Recognition of Bombyx mori TDRD12 by an antibody Fv

The surface that this antibody covers on TDRD12, a putative ATP-dependent RNA helicase from Bombyx mori, consists of β-strands and neighbouring loops. It presents several basic side chains, along with tyrosine rings and exposed backbone. All structures and binding outcomes here are predictions, unsupported by any affinity measurement.

Target sequence: LSKPKICWSQNKNTVKLKILIAGIEDYKLKIEDRAVAFSANHCDVEYGFKLELYGVVDVNKSRHSNKGQYVLVTMTKLMCRNWLALT

Starting antibody, numbered sequentially along each chain: VH: QVQLVQSGAEVKKPGASVKVSCKAFGYTFTGHMMHWVRQAPGQGLEWVGWINPNEGYTIYAQKFQGRVTMTRDTSISTAYMELSRLRSDDTAVYYCARWEEDWEFGAFDVWGQGTMVTVSS VL: DIQMTQSPSSVSASVGDRVTIACRASQDASSYLNWYQQRPGKAPQLLIYASSSLQSGVPSRFSGSGSGTDFTLTINSLQPEDFATYYCQQYSFSPRTFGGGTKLEIK

Structure prediction before any mutation:
């Protein structure tokens, strides 16, 4: 199971995660209040990971989309504070 | 100054192939995605695909899958789009366009001048 | 794919007028929406990125607004050089897709 490269950024209200896989057609992403899980099959390779997040997110105000070069995950923080790390 | 310069107009018969070039000036060629967009006469803009010039990785619109090949030569900062098995409805101006992106926000900030490809019997 | 619907398909207006062009996305595009201007016989040029941010060198009479599915481009005090076709383009979801265009004709 291959783990794709990821990068992230934040402000006080949101955490954004880039999953650096280009050209995927289908993927599964599950956002929980303190975790995010990703999986996809791409070019006969299985990709996946699960992250235990530093803080709590509001699942109902979180979303994701395939941008082509990467999948962007936008998570709304439950507490409007900067996190010390992603996990 | 950032600029994209494309090869000249082409006239082709149905069934032939065409290869359009796009030379980049004034920026690090491998630092930006290169897209191809076409426009049939009197029509709107239609995305064809993109290439990552650094790695050579490509993604094509489903409509063109199997007929388009995008390549590049980093030594001369040039991207190429080849379209095969041409049909009359492939008659269009073909543009290369640089995708400029700052984290999550991006745009086609620089476009080539366009290459007219005419397919007629 | 996300469909982008522009309206009107064309508009005639006079120099000095205010013109508003609409763009609707078939799905939530957040602020991942750009506007391009294409003058006759020329390549498109970027006007607005991120829904409302003006590209460098673009006159302040151009403005963009909206988020989600409904976006507008507004031209205040229309000038002769604004005679062109305008396209919106989303990049919230791959593939990046363009609206059908709005042709602005000067009376």

In the starting complex, heavy-chain CDR-H3 lies against the strands, where its Trp103 covers target residues 7 to 9, Lys16 and Lys18. The other heavy-chain loops meet target Ala22, Gly23 and Gln69, while the light chain follows the target from Arg63 to Lys67. Each variant is made from and compared with the incumbent, the best design so far.

The first variant, light-chain Ser30Arg, is a far poorer predicted binder than the starting design. The serine, in CDR-L1, only grazes target Arg63. Arginine would bring bulk and a like charge to that spot, a plausible cause, although the variant has no reliable pose in which to check it. Serine stays.

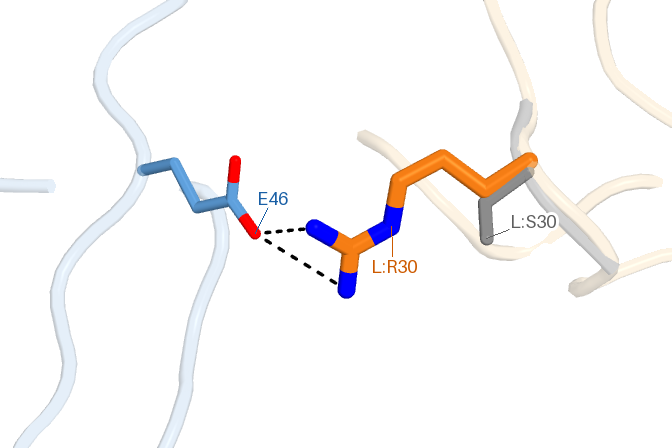
Light-chain Ser30Arg near target Glu46, with the old binder overlaid on the new pose, the old side chain in gray, the new in orange and the target in blue. The close-ups each come from a single predicted structure, whose polar contacts are dashed; some don't hold up in repeat predictions, and the text doesn't count them.

Heavy-chain Glu101Thr gives a much poorer predicted binder. The CDR-H3 glutamate rests against target Tyr70 and hydrogen-bonds to it. A shorter, neutral threonine may be unable to do the same, but its modelled complex is too uncertain to say. The incumbent is unchanged.

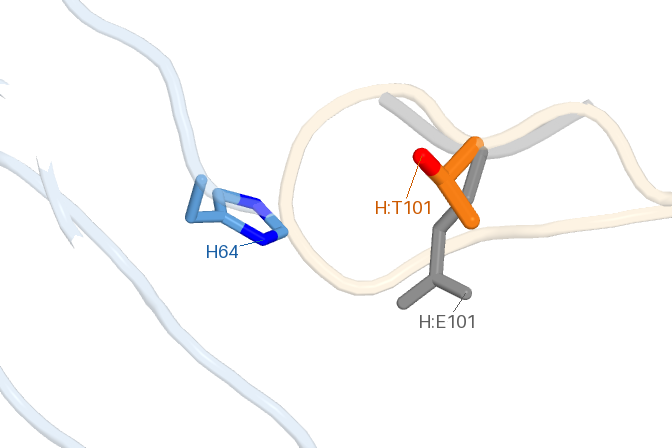
Heavy-chain Glu101Thr near target His64, with the old binder superimposed on the new pose.

With light-chain Ser92Asp, the antibody is a better predicted binder. This CDR-L3 position initially offers only a backbone hydrogen bond to target Ser65. Aspartate keeps it, adds a side-chain hydrogen bond to the same residue, and forms salt bridges with target Arg63 and Lys67. Placing a carboxylate between these basic groups apparently outweighs the loss of contacts between heavy-chain Trp50 and target Ala22, and between heavy-chain Tyr57 and target His42. This variant becomes the incumbent.

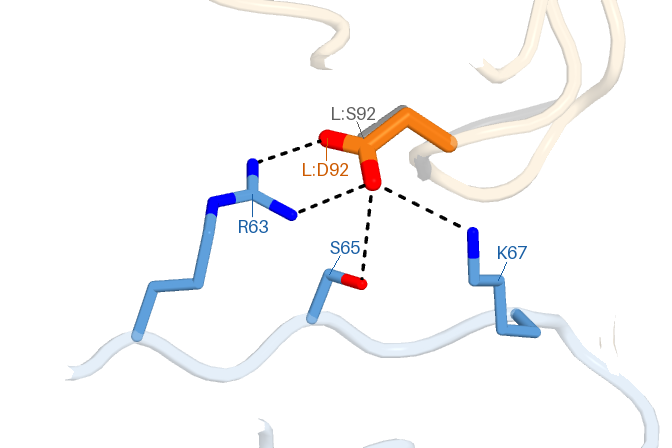
Light-chain Ser92Asp with target Arg63, Ser65 and Lys67.

The next variant combines heavy-chain Tyr57Thr and Glu104Phe with light-chain Tyr32Asp and is a far poorer predicted binder. In the incumbent, heavy-chain Tyr57 lies over target Ala22 and Gly23 and hydrogen-bonds to the Ala22 backbone. Heavy-chain Glu104 forms a salt bridge with target Lys16, and light-chain Tyr32 leans on target Lys67. Losing either ring or the charge pair could matter, and no dependable pose emerges. None of the substitutions is kept.

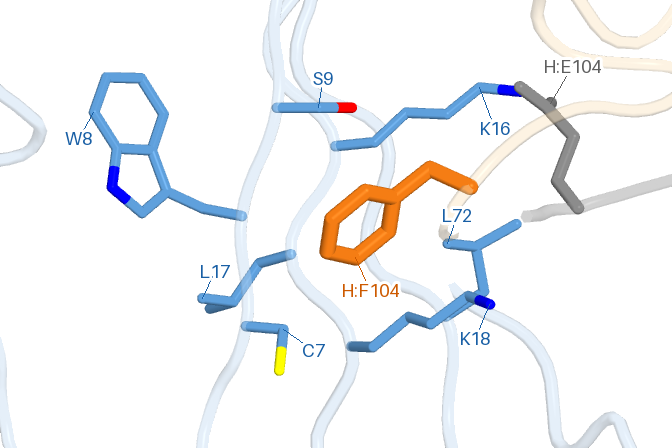
Heavy-chain Glu104Phe with target residues including Trp8, Lys16, Lys18 and Leu72.

Heavy-chain Glu101Met and Glu104Lys, together with light-chain Phe93His, make a much poorer predicted binder. The incumbent's glutamates pair with target Lys18 and Lys16 respectively, and its phenylalanine touches target Ser65. The variant docks differently: the methionine meets target Glu32, Ala35 and Lys50, the lysine lies against target Lys30 and near the like charge of Lys28, and the histidine has no steady partner. Removing the acids probably spoils the match to the original basic site, though their effect is not isolated. The incumbent stands.

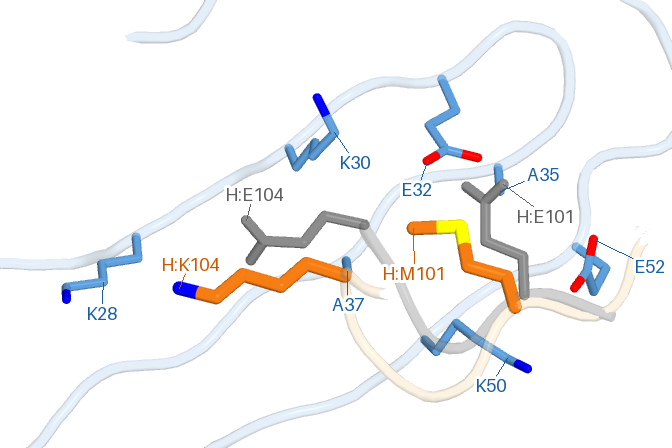
Heavy-chain Glu101Met and Glu104Lys near target Lys28, Lys30, Glu32, Ala35 and Lys50, with the old binder overlaid on the new pose.

A variant carrying heavy-chain Met33Trp, Ile59Lys and Glu104Asp plus light-chain Ala29Ile is a better predicted binder. In CDR-H1, tryptophan keeps the methionine's contact with target Gln69 and also reaches Ala22. In CDR-H2, where isoleucine simply touched target Gly23, lysine hydrogen-bonds to that residue's backbone and pairs with target Glu25. The aspartate preserves the salt bridge to target Lys16 and adds contact with Leu72, while light-chain Ile29 merely brushes target Arg63.

Elsewhere, heavy-chain Trp50 shifts from target Gln69 to Ala22 and Gly23, and salt bridges are lost from heavy-chain Glu101 to target Lys18 and from light-chain Asp28 to target Arg63. Fuller engagement of the target loop around Gly23 may explain the gain, but no single substitution can be credited. All four pass into the new incumbent.

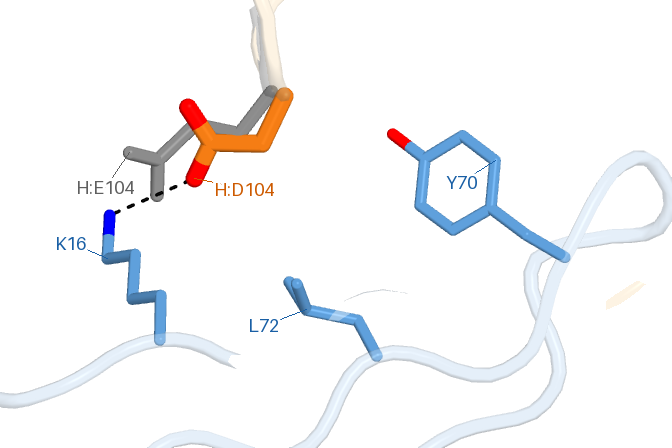
Heavy-chain Glu104Asp with target Lys16, Tyr70 and Leu72.

Heavy-chain Asp104Ala, accompanied by the reversions heavy-chain Trp33Met and Lys59Ile and light-chain Ile29Ala, yields a far poorer predicted binder. No trustworthy pose is found. Alanine cannot form the salt bridge to target Lys16, nor isoleucine the one to Glu25. Since the setback exceeds the preceding gain, the missing acid probably contributes beyond the reversions. The variant is set aside.

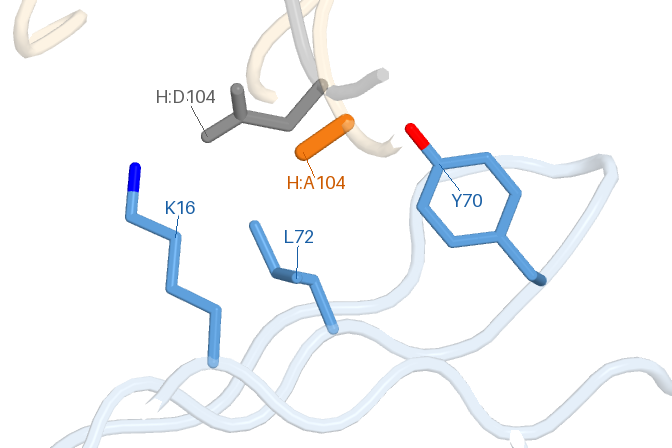
Heavy-chain Asp104Ala with target Lys16, Tyr70 and Leu72.

Heavy-chain Trp103Tyr, again with heavy-chain Trp33Met and Lys59Ile and light-chain Ile29Ala, is a much poorer predicted binder. The incumbent's Trp103 spreads across target Cys7, Trp8, Ser9, Lys16 and Lys18, with backbone hydrogen bonds to Lys18 and Tyr70. Tyrosine offers a smaller ring, but the complex is uncertain and the effect cannot be separated from that of the reversions. Nothing is carried forward.

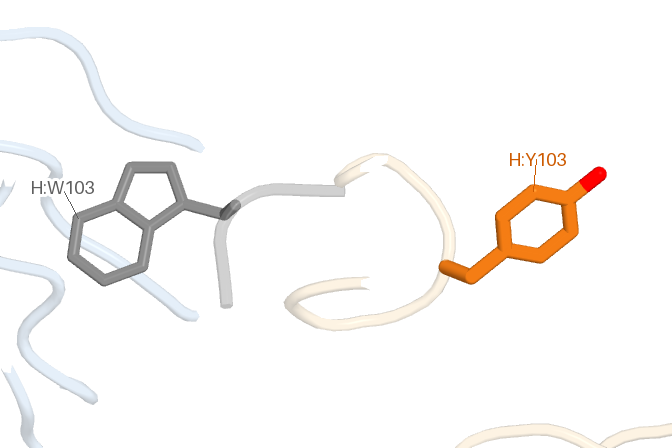
Heavy-chain Trp103Tyr, with the old binder overlaid on the new pose and no target residue near enough to draw.

When heavy-chain Glu101Arg joins heavy-chain Trp33Met and Lys59Ile and light-chain Ile29Ala, the result is a far poorer predicted binder. The glutamate that bonds to target Tyr70 gives way to a positive side chain near target Lys18, and the antibody cannot be placed with confidence. Repulsion is a reasonable guess, though neutral threonine also fares badly here and the reversions may add to the cost. The incumbent remains.

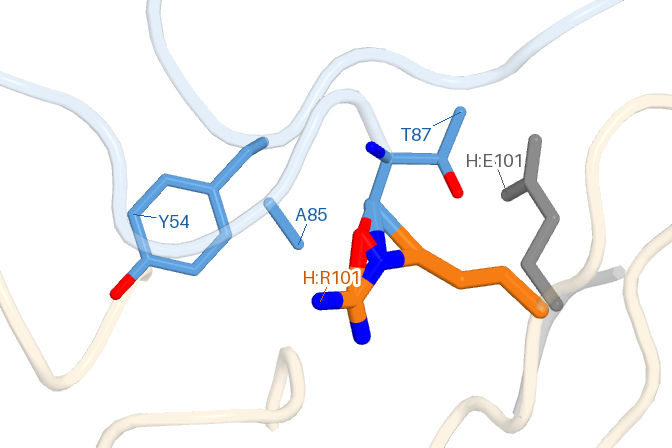
Heavy-chain Glu101Arg near target Tyr54, Ala85 and Thr87, with the old binder superimposed on the new pose.

Light-chain Phe93Trp is a slightly better predicted binder. Phenylalanine contacts only target Ser65, whereas the larger indole also reaches Tyr27 and Asn66. The extra packing probably accounts for the small gain, and tryptophan enters the incumbent.

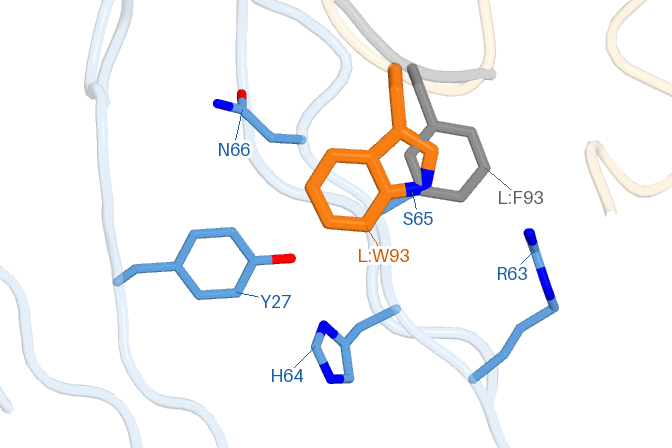
Light-chain Phe93Trp with target Tyr27 and Arg63 through Asn66.

Heavy-chain Trp103Asp gives a comparable predicted binder. The broad packing across the strands disappears, as do the backbone bond to target Tyr70 and a contact between light-chain Tyr32 and target Leu72. Aspartate retains the backbone bond to target Lys18 and hydrogen-bonds to Ser9. That new bond, and a negative charge near the target's lysines, may compensate, so an extensive contact need not be indispensable. With no clear gain, tryptophan stays.

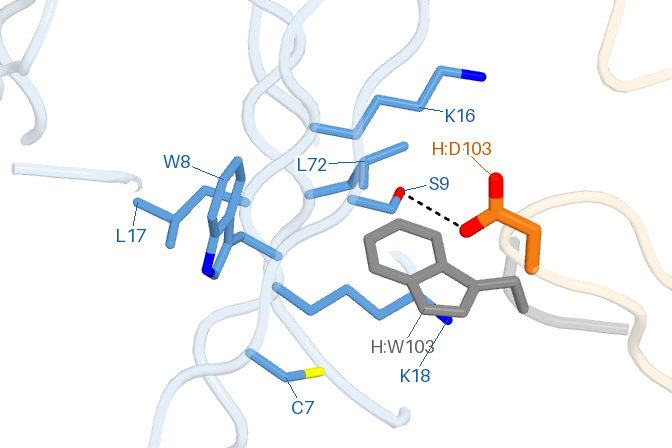
Heavy-chain Trp103Asp with target residues including Cys7, Trp8, Ser9, Lys16 and Lys18.

With light-chain Arg96His, predicted binding is about the same. Histidine reproduces the hydrogen bond that this CDR-L3 arginine makes to the backbone of target Lys67, suggesting that arginine's length and charge are not required. The incumbent is retained.

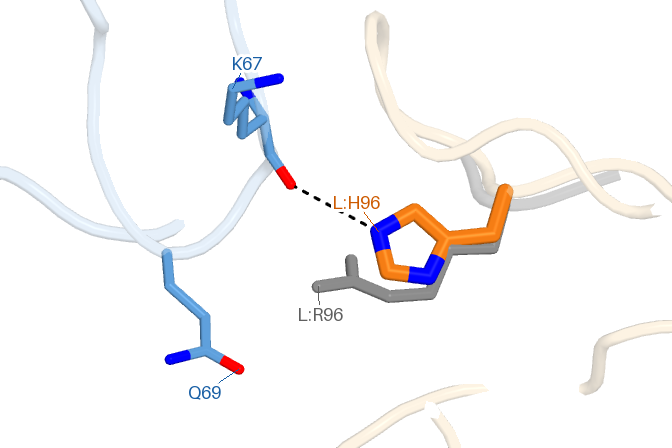
Light-chain Arg96His with target Lys67 and Gln69.

Light-chain Arg96Phe makes a better predicted binder. Phenylalanine gives up the hydrogen bond and scarcely meets target Lys67, so the contacts do not explain the gain. Shedding a positive charge beside a lysine might help, but usually neutral histidine brings no such benefit. The variant becomes the incumbent.

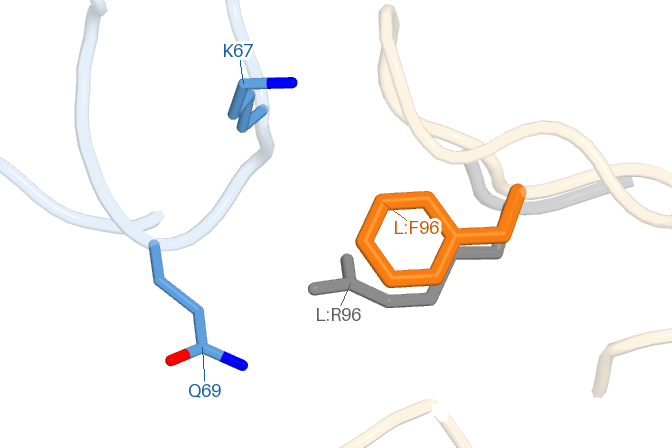
Light-chain Arg96Phe with target Lys67 and Gln69.

Heavy-chain Asp104Trp combined with light-chain Ser30Tyr, Trp93Asp and Ser94Leu is a far poorer predicted binder. The substitutions remove the acid facing target Lys16 and the ring that reaches Tyr27. They also enlarge light-chain Ser30, now resting against target Arg63, and light-chain Ser94, whose backbone bonds to that of target Asn66. Lost contacts and crowding are both possible causes, with no reliable pose to distinguish them. The variant is dropped.

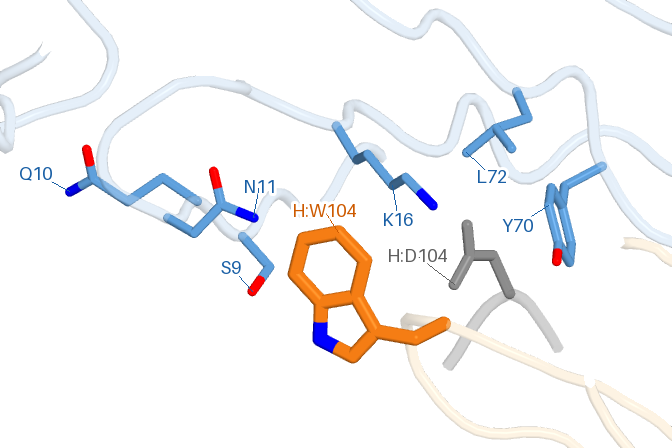
Heavy-chain Asp104Trp with target residues including Ser9, Lys16, Tyr70 and Leu72.

The best design overall carries heavy-chain Met33Trp, Ile59Lys and Glu104Asp with light-chain Ala29Ile, Ser92Asp, Phe93Trp and Arg96Phe. It is a far better predicted binder than the starting antibody, and its interface is modelled with confidence.

Final antibody: VH: QVQLVQSGAEVKKPGASVKVSCKAFGYTFTGHWMHWVRQAPGQGLEWVGWINPNEGYTKYAQKFQGRVTMTRDTSISTAYMELSRLRSDDTAVYYCARWEEDWDFGAFDVWGQGTMVTVSS VL: DIQMTQSPSSVSASVGDRVTIACRASQDISSYLNWYQQRPGKAPQLLIYASSSLQSGVPSRFSGSGSGTDFTLTINSLQPEDFATYYCQQYDWSPFTFGGGTKLEIK

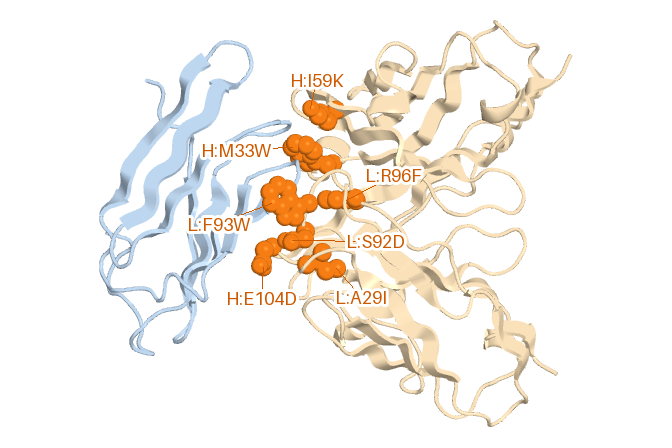
The final complex, with the target in pale blue, the antibody in pale orange and side chains that differ from the start as orange spheres.

Against this surface, the predictions favor acidic side chains facing the target's basic ones: aspartate at light-chain 92 for target Arg63 and Lys67, and aspartate or glutamate at heavy-chain 104 for target Lys16. They also favor glutamate at heavy-chain 101, beside target Tyr70. A positive charge fits at heavy-chain 59, opposite target Glu25, although that lysine and heavy-chain Trp33 are supported only as part of a group. Tryptophan suits light-chain 93 and, for unclear reasons, phenylalanine suits light-chain 96, while the backbone of light-chain 91, 92 and 94 holds target Ser65 to Lys67. Heavy-chain 103 accepts either tryptophan or aspartate. The predictions argue against a large basic residue at light-chain 30 and against giving up the acid at heavy-chain 101 or 104, though the evidence at 104 comes entirely from combined substitutions.